# Shaping a nanobody to fit a Shewanella acetyltransferase

A glutamate sits on a β-strand of our target, a negative charge in a neighbourhood of aromatic side chains. The target is a GCN5-like N-acetyltransferase from Shewanella, possibly a single domain of it, and the binder is a nanobody.

Target: MIRKATKADASTVWQIRSQAILRTCSSHYSQEIVSNWSSVPMPDGFADVLVHHGALVFEVQNQLLGFGFVDIEQCRLEALFVSPDCVGKGYGRLIASELLLVAKHAGVKLLTLSSSLNAVKFYQGLGFEAKEETLWVHPLGFEITSVLMAKQLS

Starting nanobody: QVQLQESGGGLVQPGGSLRLSCAASGRTLSAYFVSWFRQAPGKEREFVATALSGGGPPFYADSVQGRFTVSRDNAKNTVYLQMNSLKPEDTAVYYCAIESPWSNTPEPAYWGQGTQVTVSS

Backbone model:
């Protein structure tokens, strides 16, 4: 069941984010990068971010299994993470499809995202086109290669 | 709409001090990495300092380390850049910007309008 996030969900969805990075990115990134990236602590104001953007969570039997949100002002899919225990069950596609509808109904014409290397094929399956490979120098001093992707919504 | 507004710039003599402020509306700054950049005339924008979102130590460019200090006041939704021992080469427009800890976007999401700092005798 997909619902809007509440502030009470914040620590759980951050843990989902960290575990997803830790357990699903190692095929495409060094262990040092994955360790540093997954270890970024939850921001103090993250709960406010979730509510502000109308973040969606996927919940089964009172267990949060994934989340994501769009920044409408930036026309960008800001986050999409699924518990690594649930990979391959289509939950990521379900959450993403709802986020695409949110963006379209808000009037977004071109939706962009920055994909981790391991997720490019997932987003291509949703109709995103890869545009260019980019290098993010993270403020904590490590580097992440990602792929800028875009999808026309109207 | 997100708005970042810098203030506190001005004219100062070499060796002097200024404190810049970056105040935000429409976003809670404690959720973001908040970075300072500067751009001198005819030069590319360069990194100055970052205030991290989770309480870790700030990060500084080599050219300002030991002279500049970044801090946060989350109650005022504001980040500060304390600039001491100012030199003529610190003359620039100073910008604040926010970066999302949850994404891998290569550029800051939002930028301020900038505030001029001029260091001259």

Every structure and binding outcome here is a prediction, with no measurement behind it. Each candidate mutates the nanobody and is compared with the running best. Numbering is sequential along each chain, with no antibody scheme.

## 1. Thr28→Ser

Thr28→Ser ties with the starting design by the score. Neither side chain at this CDR1 position holds a steady contact with the target, so there is little for the lost methyl group to change.

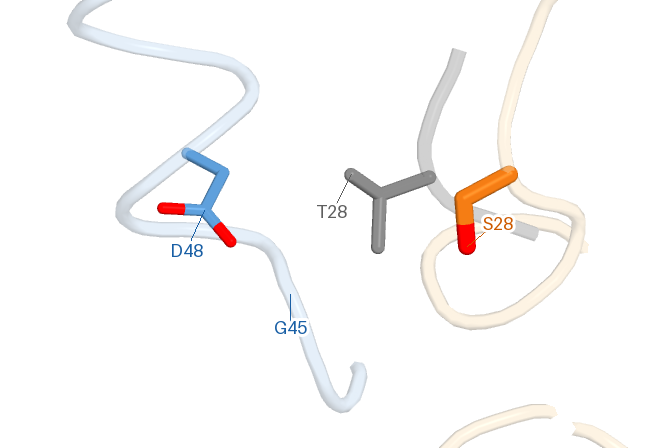
Thr28→Ser near target Gly45 and Asp48, with the old side chain gray, the new one orange and target residues blue. Dashes in these pictures mark polar contacts in a single prediction; some don't hold up in repeat predictions, and the text doesn't count them.

## 2. Thr28→Asn

With Thr28→Asn, the model finds binding about as likely as before. The amide finds no lasting partner either, and the starting design remains the running best.

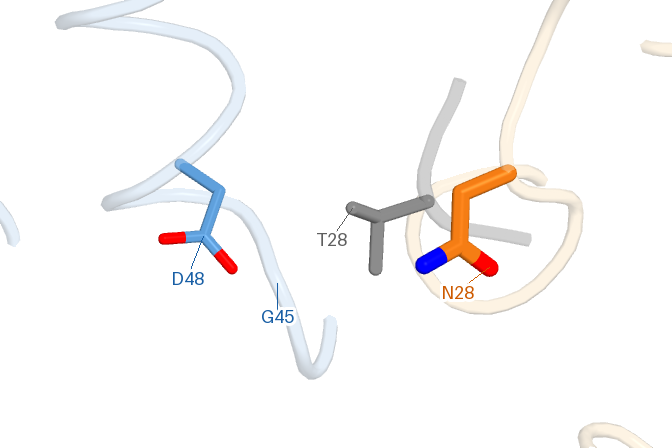
Thr28→Asn near target Gly45 and Asp48.

## 3. Gly26→Glu, Arg27→Thr, Ala31→Pro, Pro101→Asn

This candidate combines Gly26→Glu, Arg27→Thr and Ala31→Pro in CDR1 with Pro101→Asn in CDR3, and is far inferior by the score. In the running best, Arg27 forms salt bridges with target Asp71 and Glu73, Ala31 rests on target Gly45, and Pro101 lies against target Pro43. The mutant has no reliable modelled pose. Changing glycine and proline positions may reshape the loops, but no mutation can be singled out.

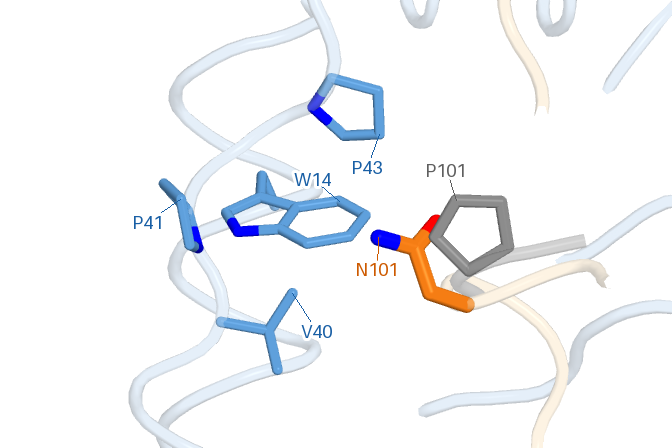
Pro101→Asn with target Trp14, Val40, Pro41 and Pro43.

## 4. Arg27→Val

Arg27→Val alone leaves the score essentially level and is not kept. Valine gives up the salt bridges and a hydrogen bond to target His52, and gains nothing. Those bonds apparently contribute little, perhaps because water competes for them.

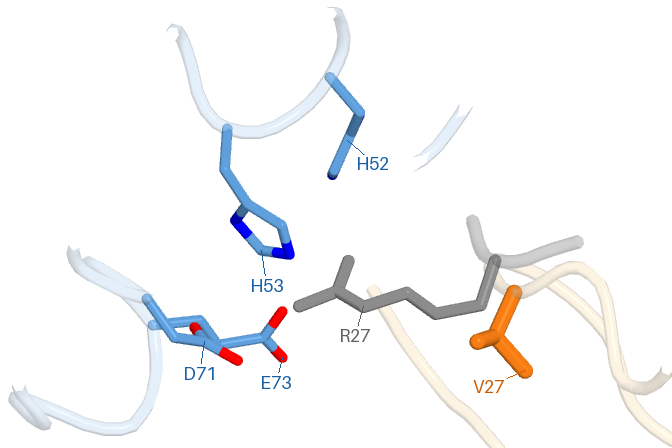
Arg27→Val with target His52, His53, Asp71 and Glu73.

## 5. Ser103→Asp

Ser103→Asp in CDR3 makes the nanobody much less likely to bind, by the model. Serine only grazes target Glu78 and Trp136, yet with aspartate no dependable pose emerges. Repulsion from Glu78 is a plausible cause.

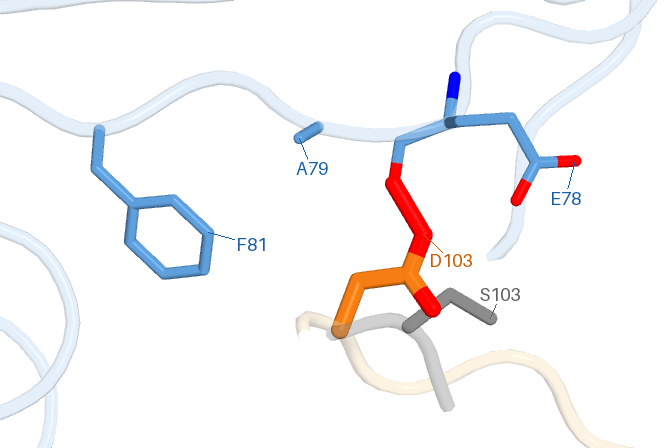
Ser103→Asp with target Glu78, Ala79 and Phe81.

## 6. Ala31→Tyr

Ala31→Tyr is superior by the score and becomes the running best. Alanine reaches only target Gly45, while tyrosine also covers Asp48 and Val49 on the adjoining helix and hydrogen-bonds to Asp48. A ring with a polar tip seems well suited to this mixed surface.

The pose shifts too, which may contribute. Framework residues Phe37 and Phe47 meet target Trp136 and Pro139 respectively, while the nanobody's Trp102 loses its hydrogen bond to target Glu78.

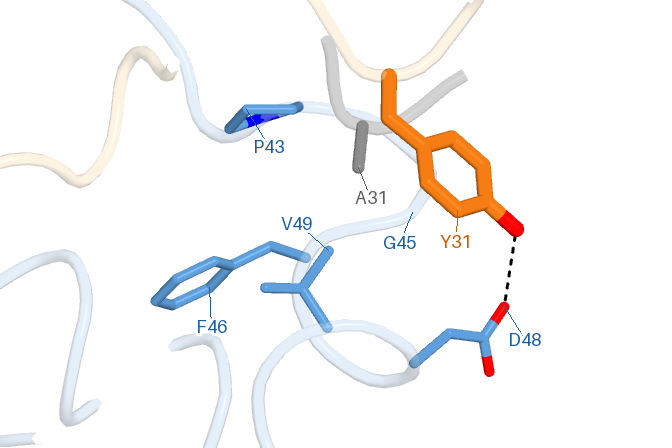
Ala31→Tyr with target Gly45, Phe46, Asp48 and Val49.

## 7. Gly54→Ser, Thr105→Val

Together, Gly54→Ser in CDR2 and Thr105→Val in CDR3 make binding more likely, by the model, and both carry forward. Position 54 merely trades a glancing contact with target Asp44 for one with Pro41. Valine gives up threonine's hydrogen bond to target Ser114 but still sits against Ser114, Ser116 and Ser146. A nonpolar group may be easier to bury here, though the pair shares the credit.

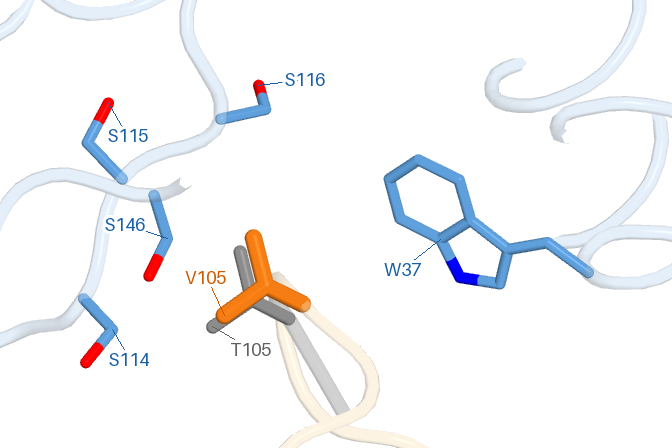
Thr105→Val with target Trp37, Ser114, Ser116 and Ser146.

## 8. Ser53→Thr

The score hardly moves for Ser53→Thr in CDR2. Threonine presses more fully on target Pro43, but the nanobody's Phe33 loses touch with target His138, possibly offsetting the gain. Serine stays.

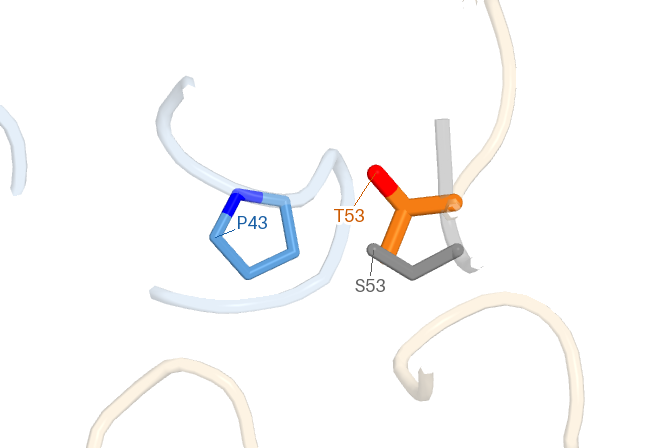
Ser53→Thr beside target Pro43.

## 9. Gly56→Ser

Gly56→Ser, also in CDR2, is no more or less likely to bind, by the model. Neither residue engages the target steadily, and the running best is unchanged.

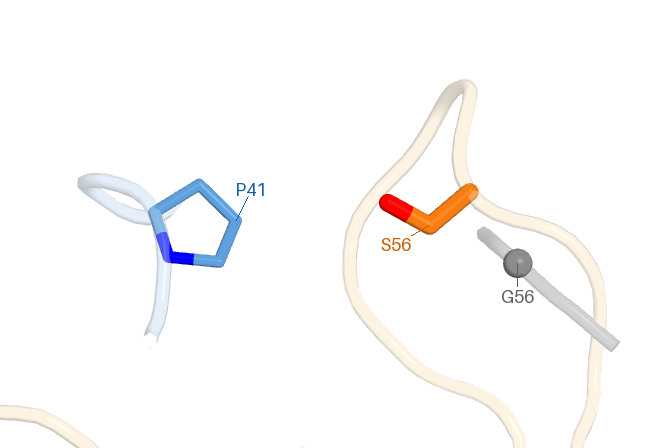
Gly56→Ser near target Pro41.

## 10. Phe33→Tyr, Gly56→Ser, Phe59→Trp, Ser100→Arg

Combining Phe33→Tyr, Gly56→Ser, Phe59→Trp and Ser100→Arg gives a superior design by the score, and the whole set carries forward.

In CDR1, residue 33 moves from target His138 to Val40 and Pro41, hydrogen-bonding to the Pro41 backbone. Ser56 now touches that proline too. In CDR2, Trp59 extends phenylalanine's contact with target Pro139 to Val40, His138 and Leu140, spanning two loops. In CDR3, Arg100 replaces a hydrogen bond to target Glu78 with a salt bridge, despite the like charge of target Arg76 nearby. Broader packing and charge pairing could both help, but their shares are unknown.

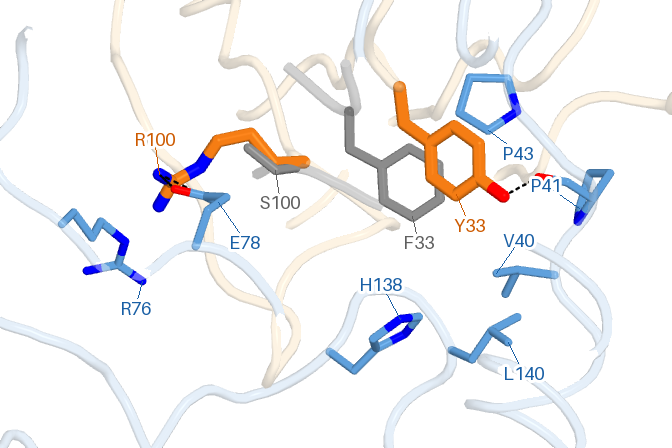
Phe33→Tyr and Ser100→Arg with target Val40, Pro41, Arg76, Glu78 and His138.

## 11. Arg27→Lys, Ser30→Gly, Ser53→Asp, Arg100→Ala

Arg27→Lys, Ser30→Gly, Ser53→Asp and Arg100→Ala together prove far inferior by the score. Lys27 gains a salt bridge to target Asp71, but Ala100 cannot keep the one to Glu78. Gly30 loses the backbone hydrogen bond to target Gly45. Asp53 lets go of target Pro43 and adds negative charge near a loop that already carries Asp44. Any of these could matter, and none is kept.

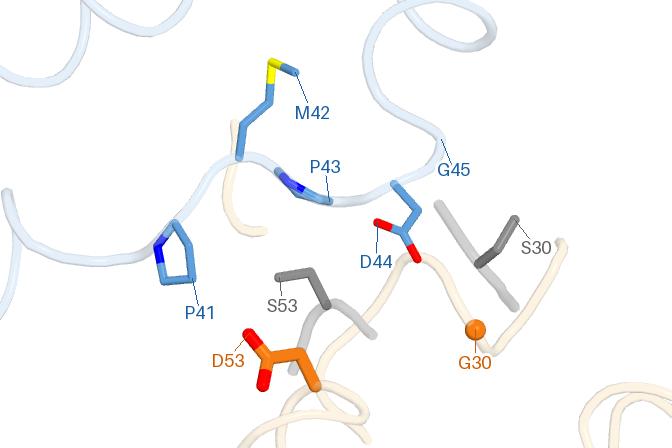
Ser53→Asp and Ser30→Gly with the target loop from Pro41 to Gly45.

## 12. Tyr31→Lys, Thr50→Leu, Asn104→His, Glu107→Gln

The model rates Tyr31→Lys, Thr50→Leu, Asn104→His and Glu107→Gln, made together, as much less likely to bind. Lys31 pairs with target Asp48 but abandons Val49, while Leu50 in CDR2 packs more closely on target Pro139.

In CDR3, His104 keeps hydrogen bonds to target Tyr123 and the Glu78 backbone, but loses those that asparagine makes to the backbones of Leu80 and Ser114. Neutral Gln107 forfeits a salt bridge to target Arg76. The losses seem to outweigh the gains, with no single culprit, and the running best stands.

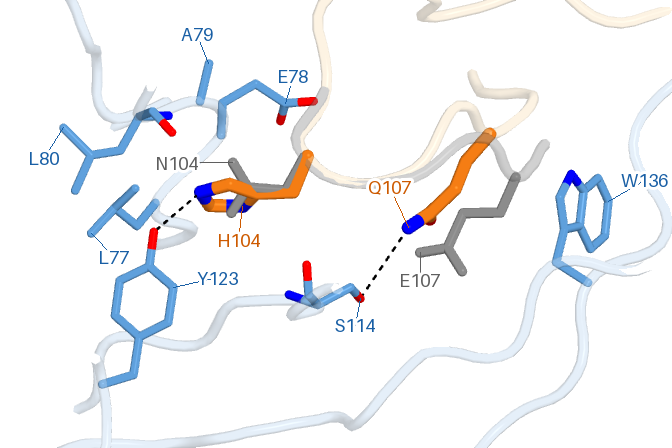
Asn104→His and Glu107→Gln with target Glu78, Leu80, Ser114 and Tyr123.

## 13. Ser53→Thr, Glu107→Arg

Pairing Ser53→Thr with Glu107→Arg yields a far inferior candidate by the score, and both are dropped. Thr53 touches target Pro43 and Asp44. Arg107 retains a hydrogen bond to target Ser114 but puts a positive charge where glutamate pairs with target Arg76. Since Ser53→Thr is neutral on an earlier design, the charge reversal is the likelier cause.

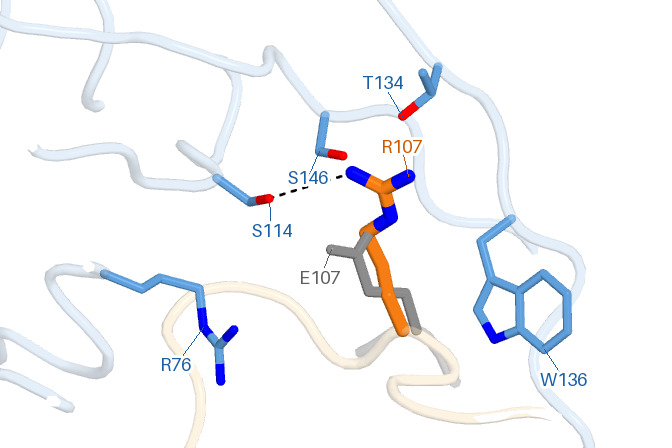
Glu107→Arg with target Arg76, Ser114 and Trp136.

## 14. Pro108→Trp

Pro108→Trp in CDR3 is more likely to bind, by the model, and takes over as the running best. Proline touches only target Trp136, whereas the broad indole ring reaches Pro139 as well. The nanobody's Glu99 and Pro106 also settle against Trp136 as Phe37 leaves it. Fuller coverage of this nonpolar patch probably explains the gain.

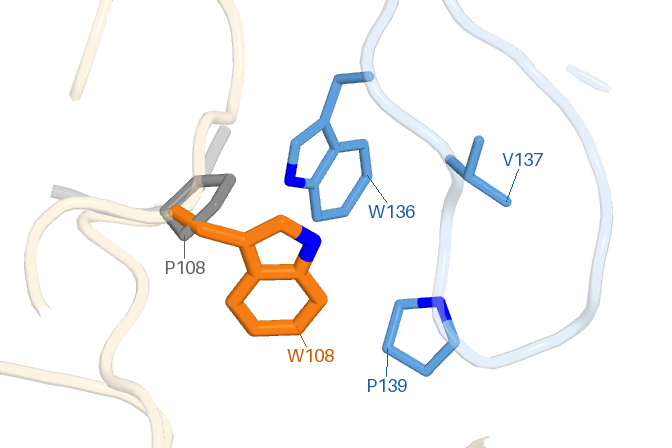
Pro108→Trp with target Trp136, Val137 and Pro139.

## 15. Arg100→Lys

Arg100→Lys comes out about even by the score, so arginine stays. Lysine preserves the salt bridge to target Glu78 and remains close to target Arg76, suggesting that either positive side chain can serve.

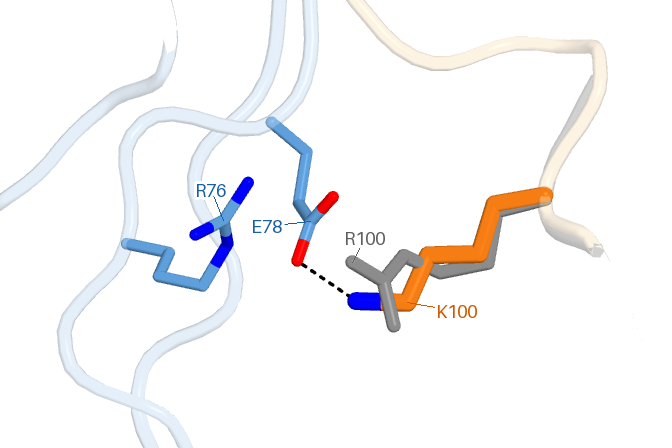
Arg100→Lys with target Arg76 and Glu78.

## 16. Ser56→Ile

By the score, Ser56→Ile is inferior and is set aside. Both residues lie against target Pro41, while nearby Ser53 trades its packing on target Pro43 for a hydrogen bond to the Met42 backbone. The bulkier side chain may distort CDR2, but the contacts offer no firm explanation.

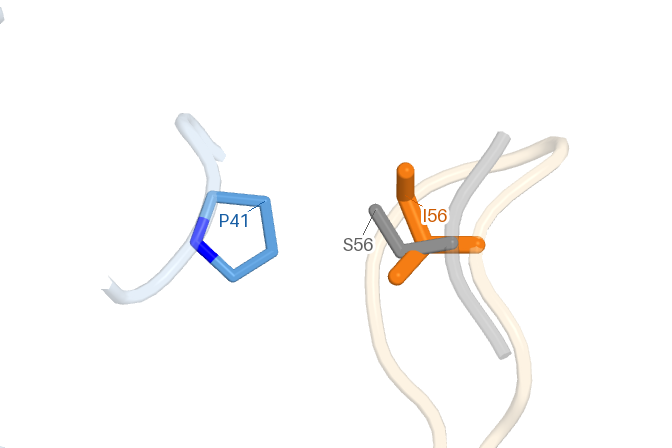
Ser56→Ile beside target Pro41.

## 17. Ser103→Thr

For Ser103→Thr, the model sees no real change in the likelihood of binding, and serine stays. Threonine packs against target Glu78 in place of serine's hydrogen bond, while the nanobody's Trp102 picks up a hydrogen bond to that glutamate. The position appears to tolerate either small, neutral residue.

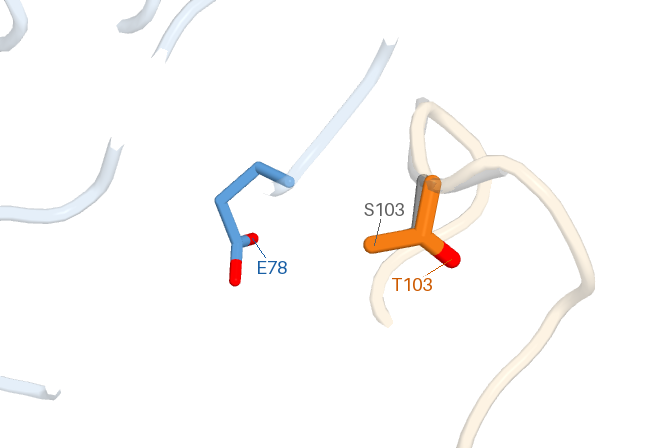
Ser103→Thr beside target Glu78.

## The resulting design

Candidate 14 is the overall best, far superior to the start by the score and with a confidently predicted interface. It carries Ala31→Tyr, Phe33→Tyr, Gly54→Ser, Gly56→Ser, Phe59→Trp, Ser100→Arg, Thr105→Val and Pro108→Trp.

Final nanobody: QVQLQESGGGLVQPGGSLRLSCAASGRTLSYYYVSWFRQAPGKEREFVATALSSGSPPWYADSVQGRFTVSRDNAKNTVYLQMNSLKPEDTAVYYCAIERPWSNVPEWAYWGQGTQVTVSS

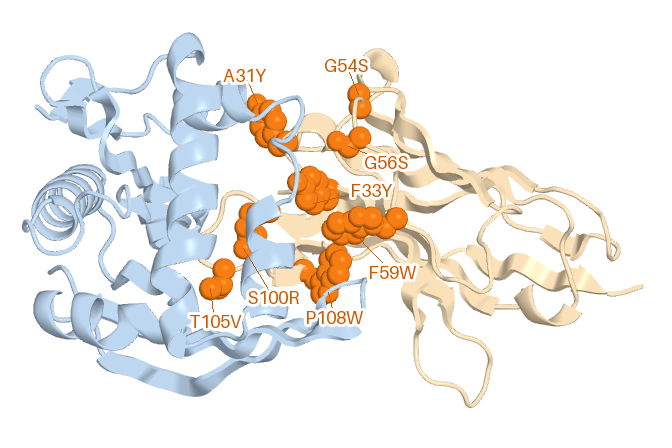
The final complex, with the target pale blue, the nanobody pale orange and side chains that differ from the start as orange spheres.

## What this target wants

The predictions favor large aromatics on the target's helix and proline-bearing patches. The clearest cases are the nanobody's Tyr31 over target Gly45, Asp48 and Val49, and Trp108 over target Trp136 and Pro139. Tyr33 and Trp59, supported only as part of a group, cover target Val40, Pro41 and the stretch from His138 to Leu140.

CDR3 carries the core of the modelled interface. Trp102, never varied, nestles against target Phe46, Val49 and Phe69. Asn104 hydrogen-bonds to the target's strand backbones, and Val105 and Pro106 pack on target Trp37. Around target Glu78, the predictions favor arginine or lysine at nanobody position 100 and serine or threonine at 103. Small polar residues suit CDR2 positions 53, 54 and 56, while 27 and 28 appear tolerant.

The model argues against aspartate at nanobody position 103 and isoleucine at 56. It probably also disfavors a positive charge at 107, near target Arg76, although that mutation is never tested alone.